Biochemist: The target is a type III pantothenate kinase from Alphaproteobacteria: MLLVIDGGNTNIVFGLRQGKDQFLNWRKSTDPAFTADDYASWLAFHLKSHDYTFADITGIMISTVVPETLPALRRFAGRYIDAPCYVLTADDLSHGVTIAIDKPEQAGADRIANAAAVSSIYACPSIVIDFGTATTFDYISGEGEYCGGVISPGVNLSIDALYQAAARLPLIDPAHWHKDLPIIGKTTIAAMNSGLFFGYISLFEGIVARIKDNANAPDATVVATGGLGAIFCDASPIINIYDPTLTLKGLAIIFERQQVTL

The starting nanobody is: QVQLVESGGGLVQAEGSLRLSCLVSGDTRGYAGIGWYRQAPGKQREFVARINYQGNTNYADSVRGRFTISKDNSKKTLYLQMGSLQPEDTAVYYCRLTKNGPYWGQGTQVTVSS

Predicted complex (target, then binder):
Amino acid sequence: MLLVIDGGNTNIVFGLRQGKDQFLNWRKSTDPAFTADDYASWLAFHLKSHDYTFADITGIMISTVVPETLPALRRFAGRYIDAPCYVLTADDLSHGVTIAIDKPEQAGADRIANAAAVSSIYACPSIVIDFGTATTFDYISGEGEYCGGVISPGVNLSIDALYQAAARLPLIDPAHWHKDLPIIGKTTIAAMNSGLFFGYISLFEGIVARIKDNANAPDATVVATGGLGAIFCDASPIINIYDPTLTLKGLAIIFERQQVTL
Amino acid sequence: QVQLVESGGGLVQAEGSLRLSCLVSGDTRGYAGIGWYRQAPGKQREFVARINYQGNTNYADSVRGRFTISKDNSKKTLYLQMGSLQPEDTAVYYCRLTKNGPYWGQGTQVTVSS
């Protein structure tokens, strides 16, 4: 089985490919202090709960946007797993994604993985919305090229900012958001929920519309990923597809590309 | 690092056939696909046909059923078999390989006379 590792700013996602486009996946907090043995003991527990061991892993693809975590992840792979291991970078690995931005070497590995996924699985041109630590919007051309995008504050960062802005405002839990929330809140909590939820919908709908207009791509497929993507996909028709494993699928595709030459 | 050299272009009568070749050299590991594009005088370059790293083919609507893309891995060569050629197929044909960036050949001229 293929193990894919998506190292984000907040969480590292470990994906074990079960079949075509299917994953078991687990999340661990992103912490540069974690050792190879910390990853091994944690993942061994989750593998055992599904009757797997490290011996069942036949390949590894590592991606991280936090470079400080990479040495321990490499040592984990090398020490505990006897299988081919690749690290996705913009310029060192031949990942098969054309990067059409001013400094291609600075493209994030998660963005490259998402571009590989949408250009292989879904229609292009496309716009990828990743509801992560930041909310990112990436434009993928009709040729599958990563063309750049937009970075906005993430949902949780926006919640935290409102909480910190005044001593008496409560911390909002987005788990209760739904499309039928009242727009005019009659309590402080209701007003905060409305402003955060509907304000955020207005934010990404507006950005998507601007990207479509600027790129002359009114029919671009909008693919959402990230933890809150399901709620927003249900609330806004501009999101065509919600794929919570998009980045993992992209990493698996890039791993497959390493196995072939013309 | 990857180099592409097209050959097989020329002058052909309408309804005729032609086979283009693209010789690939250099390191192709991690490529996403390889294909053909064309550019007629005064027009933008347009997609013709592509074969991805898994061997799946894709064609532009304008050539589907008339053109066939194939490759020979032992010869590191991509082919485009062009049948039922029409004057509107007149263009410079380019080979393109997709890795981290596009690699383009120099192109080969195809001219279809009536």

How does it sit?

Structural biologist: Every structure and binding outcome here is a model's prediction, not a measurement. Numbering runs sequentially along each chain, without an antibody scheme. CDR1 and nearby framework residues surround the target's C-terminal L262. CDR3 follows the target loop from L93 to T98, CDR2 rests against a helix at target E256 and R257, and binder Y37 and R96 reach target E143.

Biochemist: What does G33S+K99S do?

Structural biologist: It is a far better predicted binder and becomes the current lead. Position 33, in CDR1, makes no steady contact either way. In CDR3, K99 paired its backbone with target V97, whereas S99 hydrogen-bonds to target T98. A small side chain may let the backbones fit more closely, though neither mutation is tested alone.

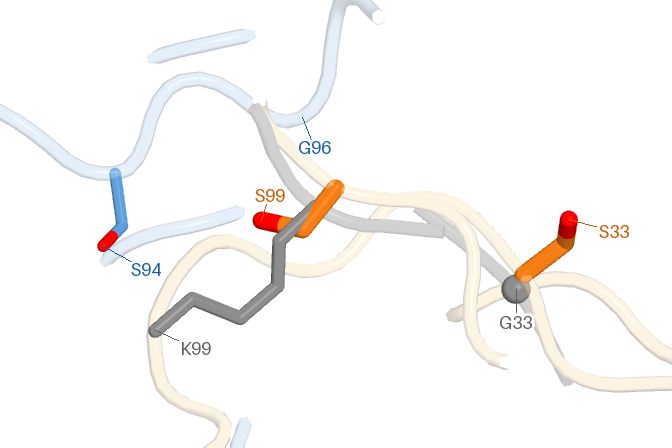
K99S and G33S near target S94 and G96, with old side chains gray, new ones orange and target residues blue. Dashes in these pictures mark polar contacts in a single prediction; the text follows the consensus of the predictions, so the two can differ.

Biochemist: And G30H+P102H?

Structural biologist: Predicted affinity is much lower, and the model cannot place the mutant reliably. In the current lead, CDR1's G30 forms backbone hydrogen bonds with target G96 and R257, while CDR3's P102 lies against target T98. Histidine may be too bulky at 30, but either mutation could be responsible.

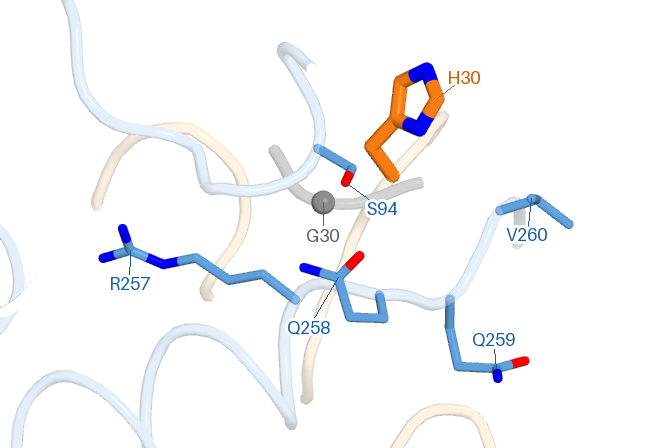
G30H with target S94 and R257 through V260.

Biochemist: What about R50Y+Q54H, in CDR2?

Structural biologist: It is predicted to bind much more weakly. R50 had a salt bridge to target E143, and Q54 grazed target E256; neither replacement holds a contact. The pose shifts, and binder Y37 and R96 also lose E143. Giving up that whole polar cluster plausibly explains the drop.

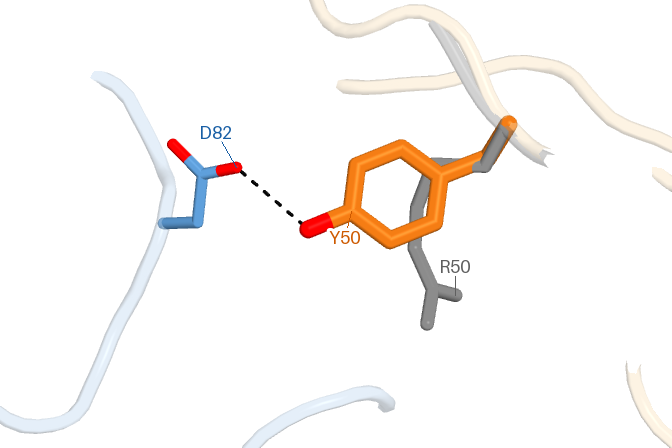
R50Y and target D82, with the old binder laid onto the new pose.

Biochemist: How does G30V+R50L fare?

Structural biologist: It underperforms badly in silico, with no trustworthy pose. Valine puts a branched side chain where glycine's backbone meets the target, and leucine cannot replace arginine's charge pairing with target E143. Both could contribute.

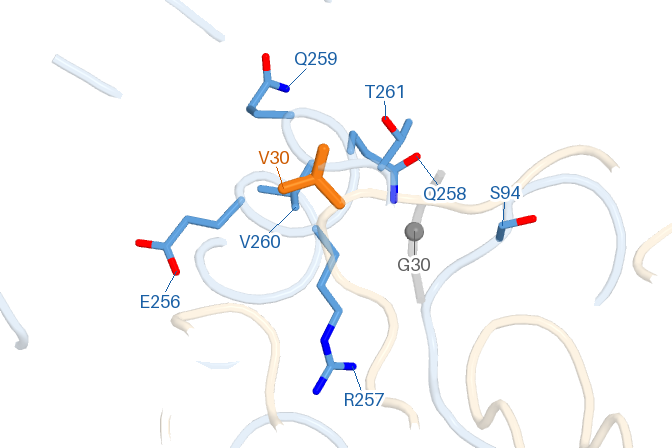
G30V laid onto the earlier pose, with target S94 and E256 through T261.

Biochemist: And Q54N+P102Y?

Structural biologist: Predicted affinity is higher, making this the current lead. N54 gives up a marginal contact with target E256. Y102 keeps proline's contact with target T98 and extends to target E145, packing against it and forming a hydrogen bond. That reach is the likeliest benefit, and binder S99 also gains a backbone bond to target V97. Binder R50's salt bridge and Y37's packing with target E143 disappear, so those seem dispensable.

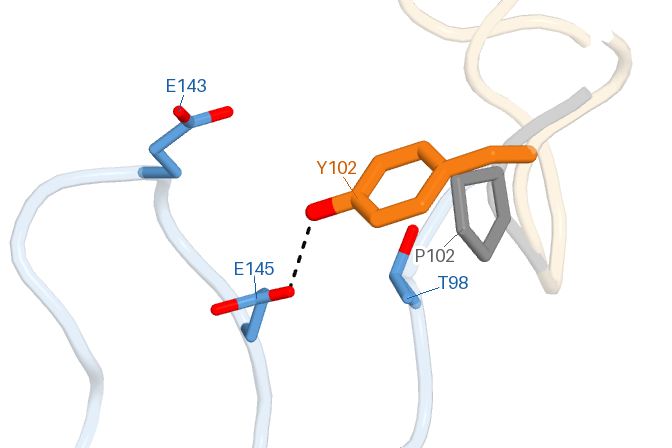
P102Y with target T98, E143 and E145.

Biochemist: What happens with Y53F+T98L?

Structural biologist: It is a far poorer predicted binder, with an uncertain pose. CDR2's Y53 lay against target E256, R257 and V260 and hydrogen-bonded to E256, which phenylalanine's side chain cannot do. The binder's own T98, in CDR3, only brushed target G96 and T98. The missing hydroxyl may matter, but so may the larger leucine.

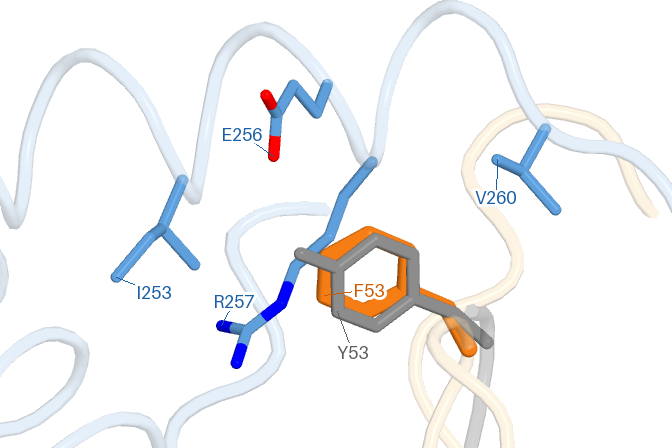
Y53F with target I253, E256, R257 and V260.

Biochemist: What about G30L+L97I?

Structural biologist: The pair is expected to hurt greatly, and no reliable placement emerges. CDR3's L97 had only slight contact with target L262. I suspect leucine crowds the backbone bonds at binder position 30, although isoleucine's branching could also disturb CDR3.

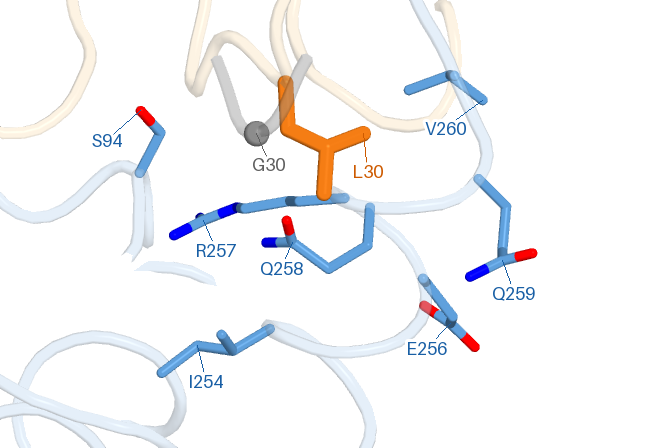
G30L laid onto the earlier pose, with target S94, I254 and E256 through V260.

Biochemist: And Y31D+Y53F?

Structural biologist: Predicted affinity falls sharply, and the pose is unresolved. CDR1's Y31 rested against target T261 and L262. Aspartate would put a negative charge near that leucine and the chain's end, while F53 again lacks the hydroxyl for target E256. Their effects cannot be separated.

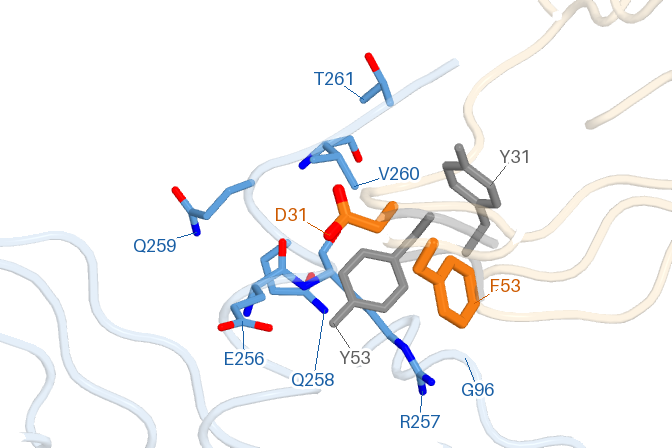
Y53F and Y31D laid onto the earlier pose, with target G96 and E256 through T261.

Biochemist: How about Y53N+Y102W?

Structural biologist: This mutant is predicted to bind far more weakly. N53 only skims target R257 and V260, losing the ring's packing and the bond to target E256. W102 contacts target T98, E143 and E145, but hydrogen-bonds to T98 instead of E145. Binder R29 also loses its bond to target Q258's backbone. Since tryptophan stays well engaged, the missing ring at 53 looks the likelier cause.

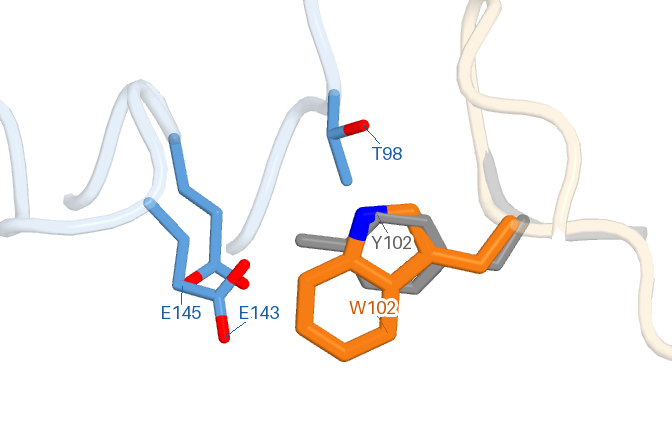
Y102W with target T98, E143 and E145.

Biochemist: What does R29P+Y102L give?

Structural biologist: A much poorer predicted binder. CDR1's R29 bonded to target Q258's backbone and lay against Q258 and T261; proline merely grazes target S94 and may constrain the loop. L102 loses target E145 and hardly reaches target T98, while binder Y53 slips off target V260. Both sides of the interface appear to loosen.

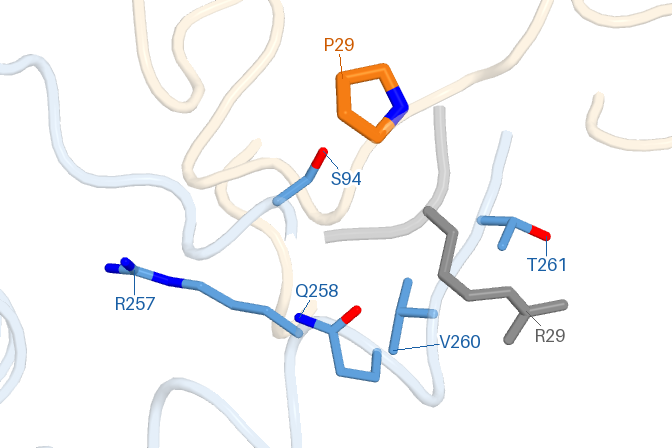
R29P with target S94, R257, Q258, V260 and T261.

Biochemist: And G30M+L97I?

Structural biologist: It strongly underperforms in silico, again without a dependable pose. Even flexible methionine may not fit where G30 bonds to target G96 and R257. With L97I present too, that remains an inference.

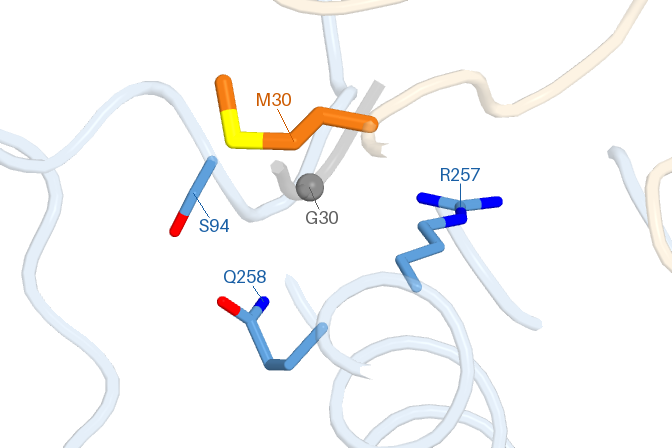
G30M with target S94, R257 and Q258.

Biochemist: What about R29T+S99H?

Structural biologist: Predicted affinity is far lower. T29 still touches target Q258 but loses the hydrogen bond and target T261. H99 rests against target S94 and keeps the backbone bond to target V97, yet those to target T98 vanish, as does binder N100's to target I99. The larger side chain may pry the paired backbones apart.

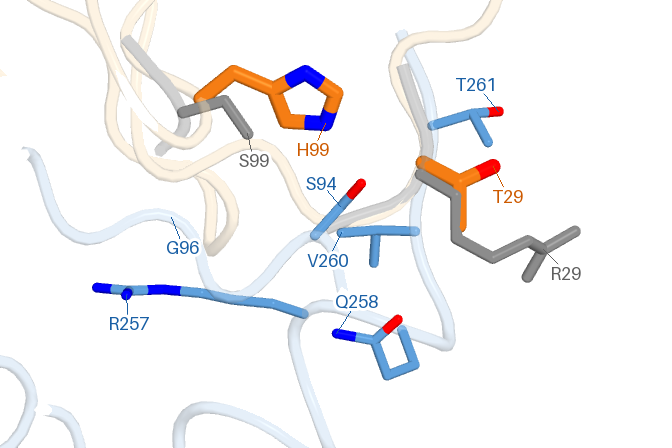
R29T and S99H with target S94, G96, R257, Q258, V260 and T261.

Biochemist: How does Y31G+G101R fare?

Structural biologist: It outperforms the current lead in silico and replaces it. G31 gives up tyrosine's packing with target T261 and L262, and CDR3's position 101 only brushes target T98 before and after. Elsewhere, framework K71 gains a bond to target T261's backbone and binder L97 settles against target L262, while binder V24 loses L262 and R29 loses target Q258. Removing the ring may let the target's tail reseat, but the contacts do not clearly explain the gain.

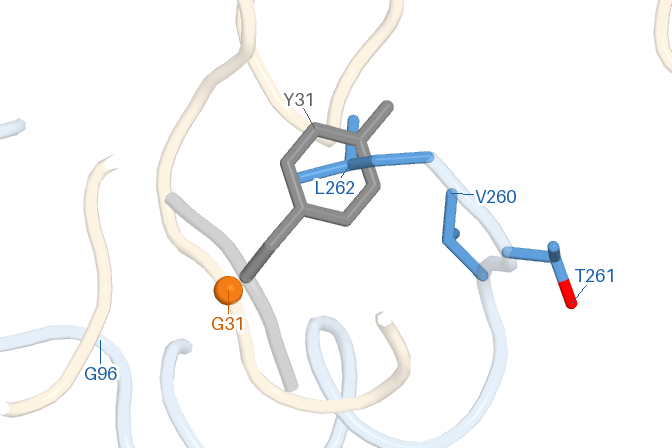
Y31G with target G96, V260, T261 and L262.

Biochemist: And T28F+N100T?

Structural biologist: It is expected to hurt severely, and the model finds no convincing pose. CDR1's T28 touched target L262 and hydrogen-bonded to its backbone. CDR3's N100 bonded to the backbones of target A90, L93, H95, G96 and I99. Phenylalanine has no hydroxyl and threonine lacks asparagine's amide, so both anchors may be compromised.

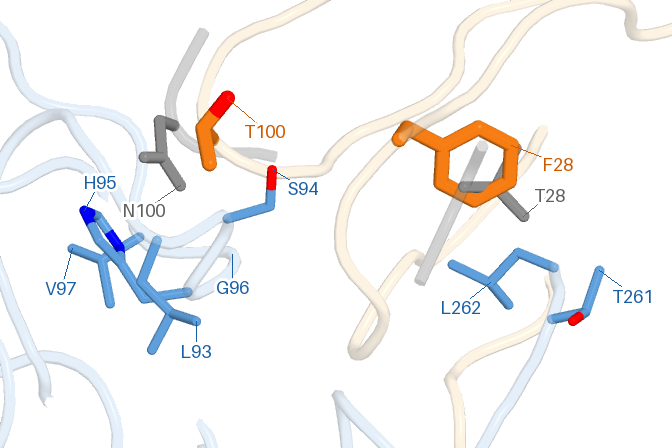
N100T and T28F laid onto the earlier pose, with target L93 through V97, T261 and L262.

Biochemist: Which design comes out best overall?

Structural biologist: The one carrying Y31G+G33S+Q54N+K99S+G101R+P102Y. It is a far better predicted binder than the start, with a confidently modelled interface: QVQLVESGGGLVQAEGSLRLSCLVSGDTRGGASIGWYRQAPGKQREFVARINYNGNTNYADSVRGRFTISKDNSKKTLYLQMGSLQPEDTAVYYCRLTSNRYYWGQGTQVTVSS

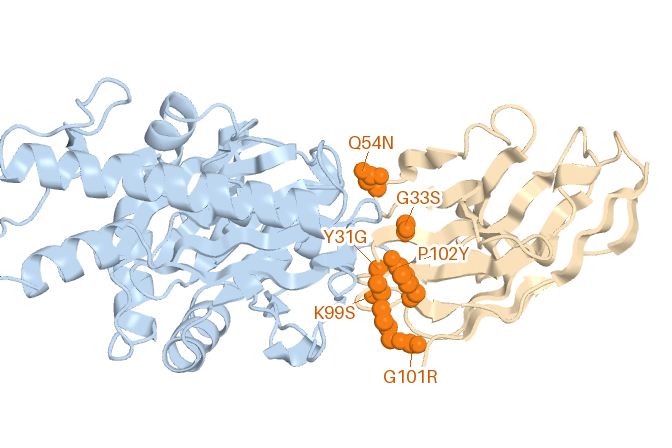
The whole final complex, with the target pale blue, the binder pale orange and side chains that differ from the start as orange spheres.

Biochemist: So what does this target want from a binder?

Structural biologist: The predictions favor close backbone contact with the target's A90 to I99 loop, through glycine at binder position 30, a small serine at 99 and asparagine's amide at 100. The target's terminal L262 suits a pocket of binder T28, I34 and L97, with T28 and K71 bonding to the tail's backbone. Tyrosine is favored at binder 53, covering target I253, E256 and R257, and at 102, reaching target T98 and E145. Binder R96 supplies a positive charge for target E143.

The predictions argue against side chains at binder 30, bulk at 99, replacing either of those tyrosines, or disturbing T28 and N100. Every mutant carried two mutations, so these preferences are inferred from pairs.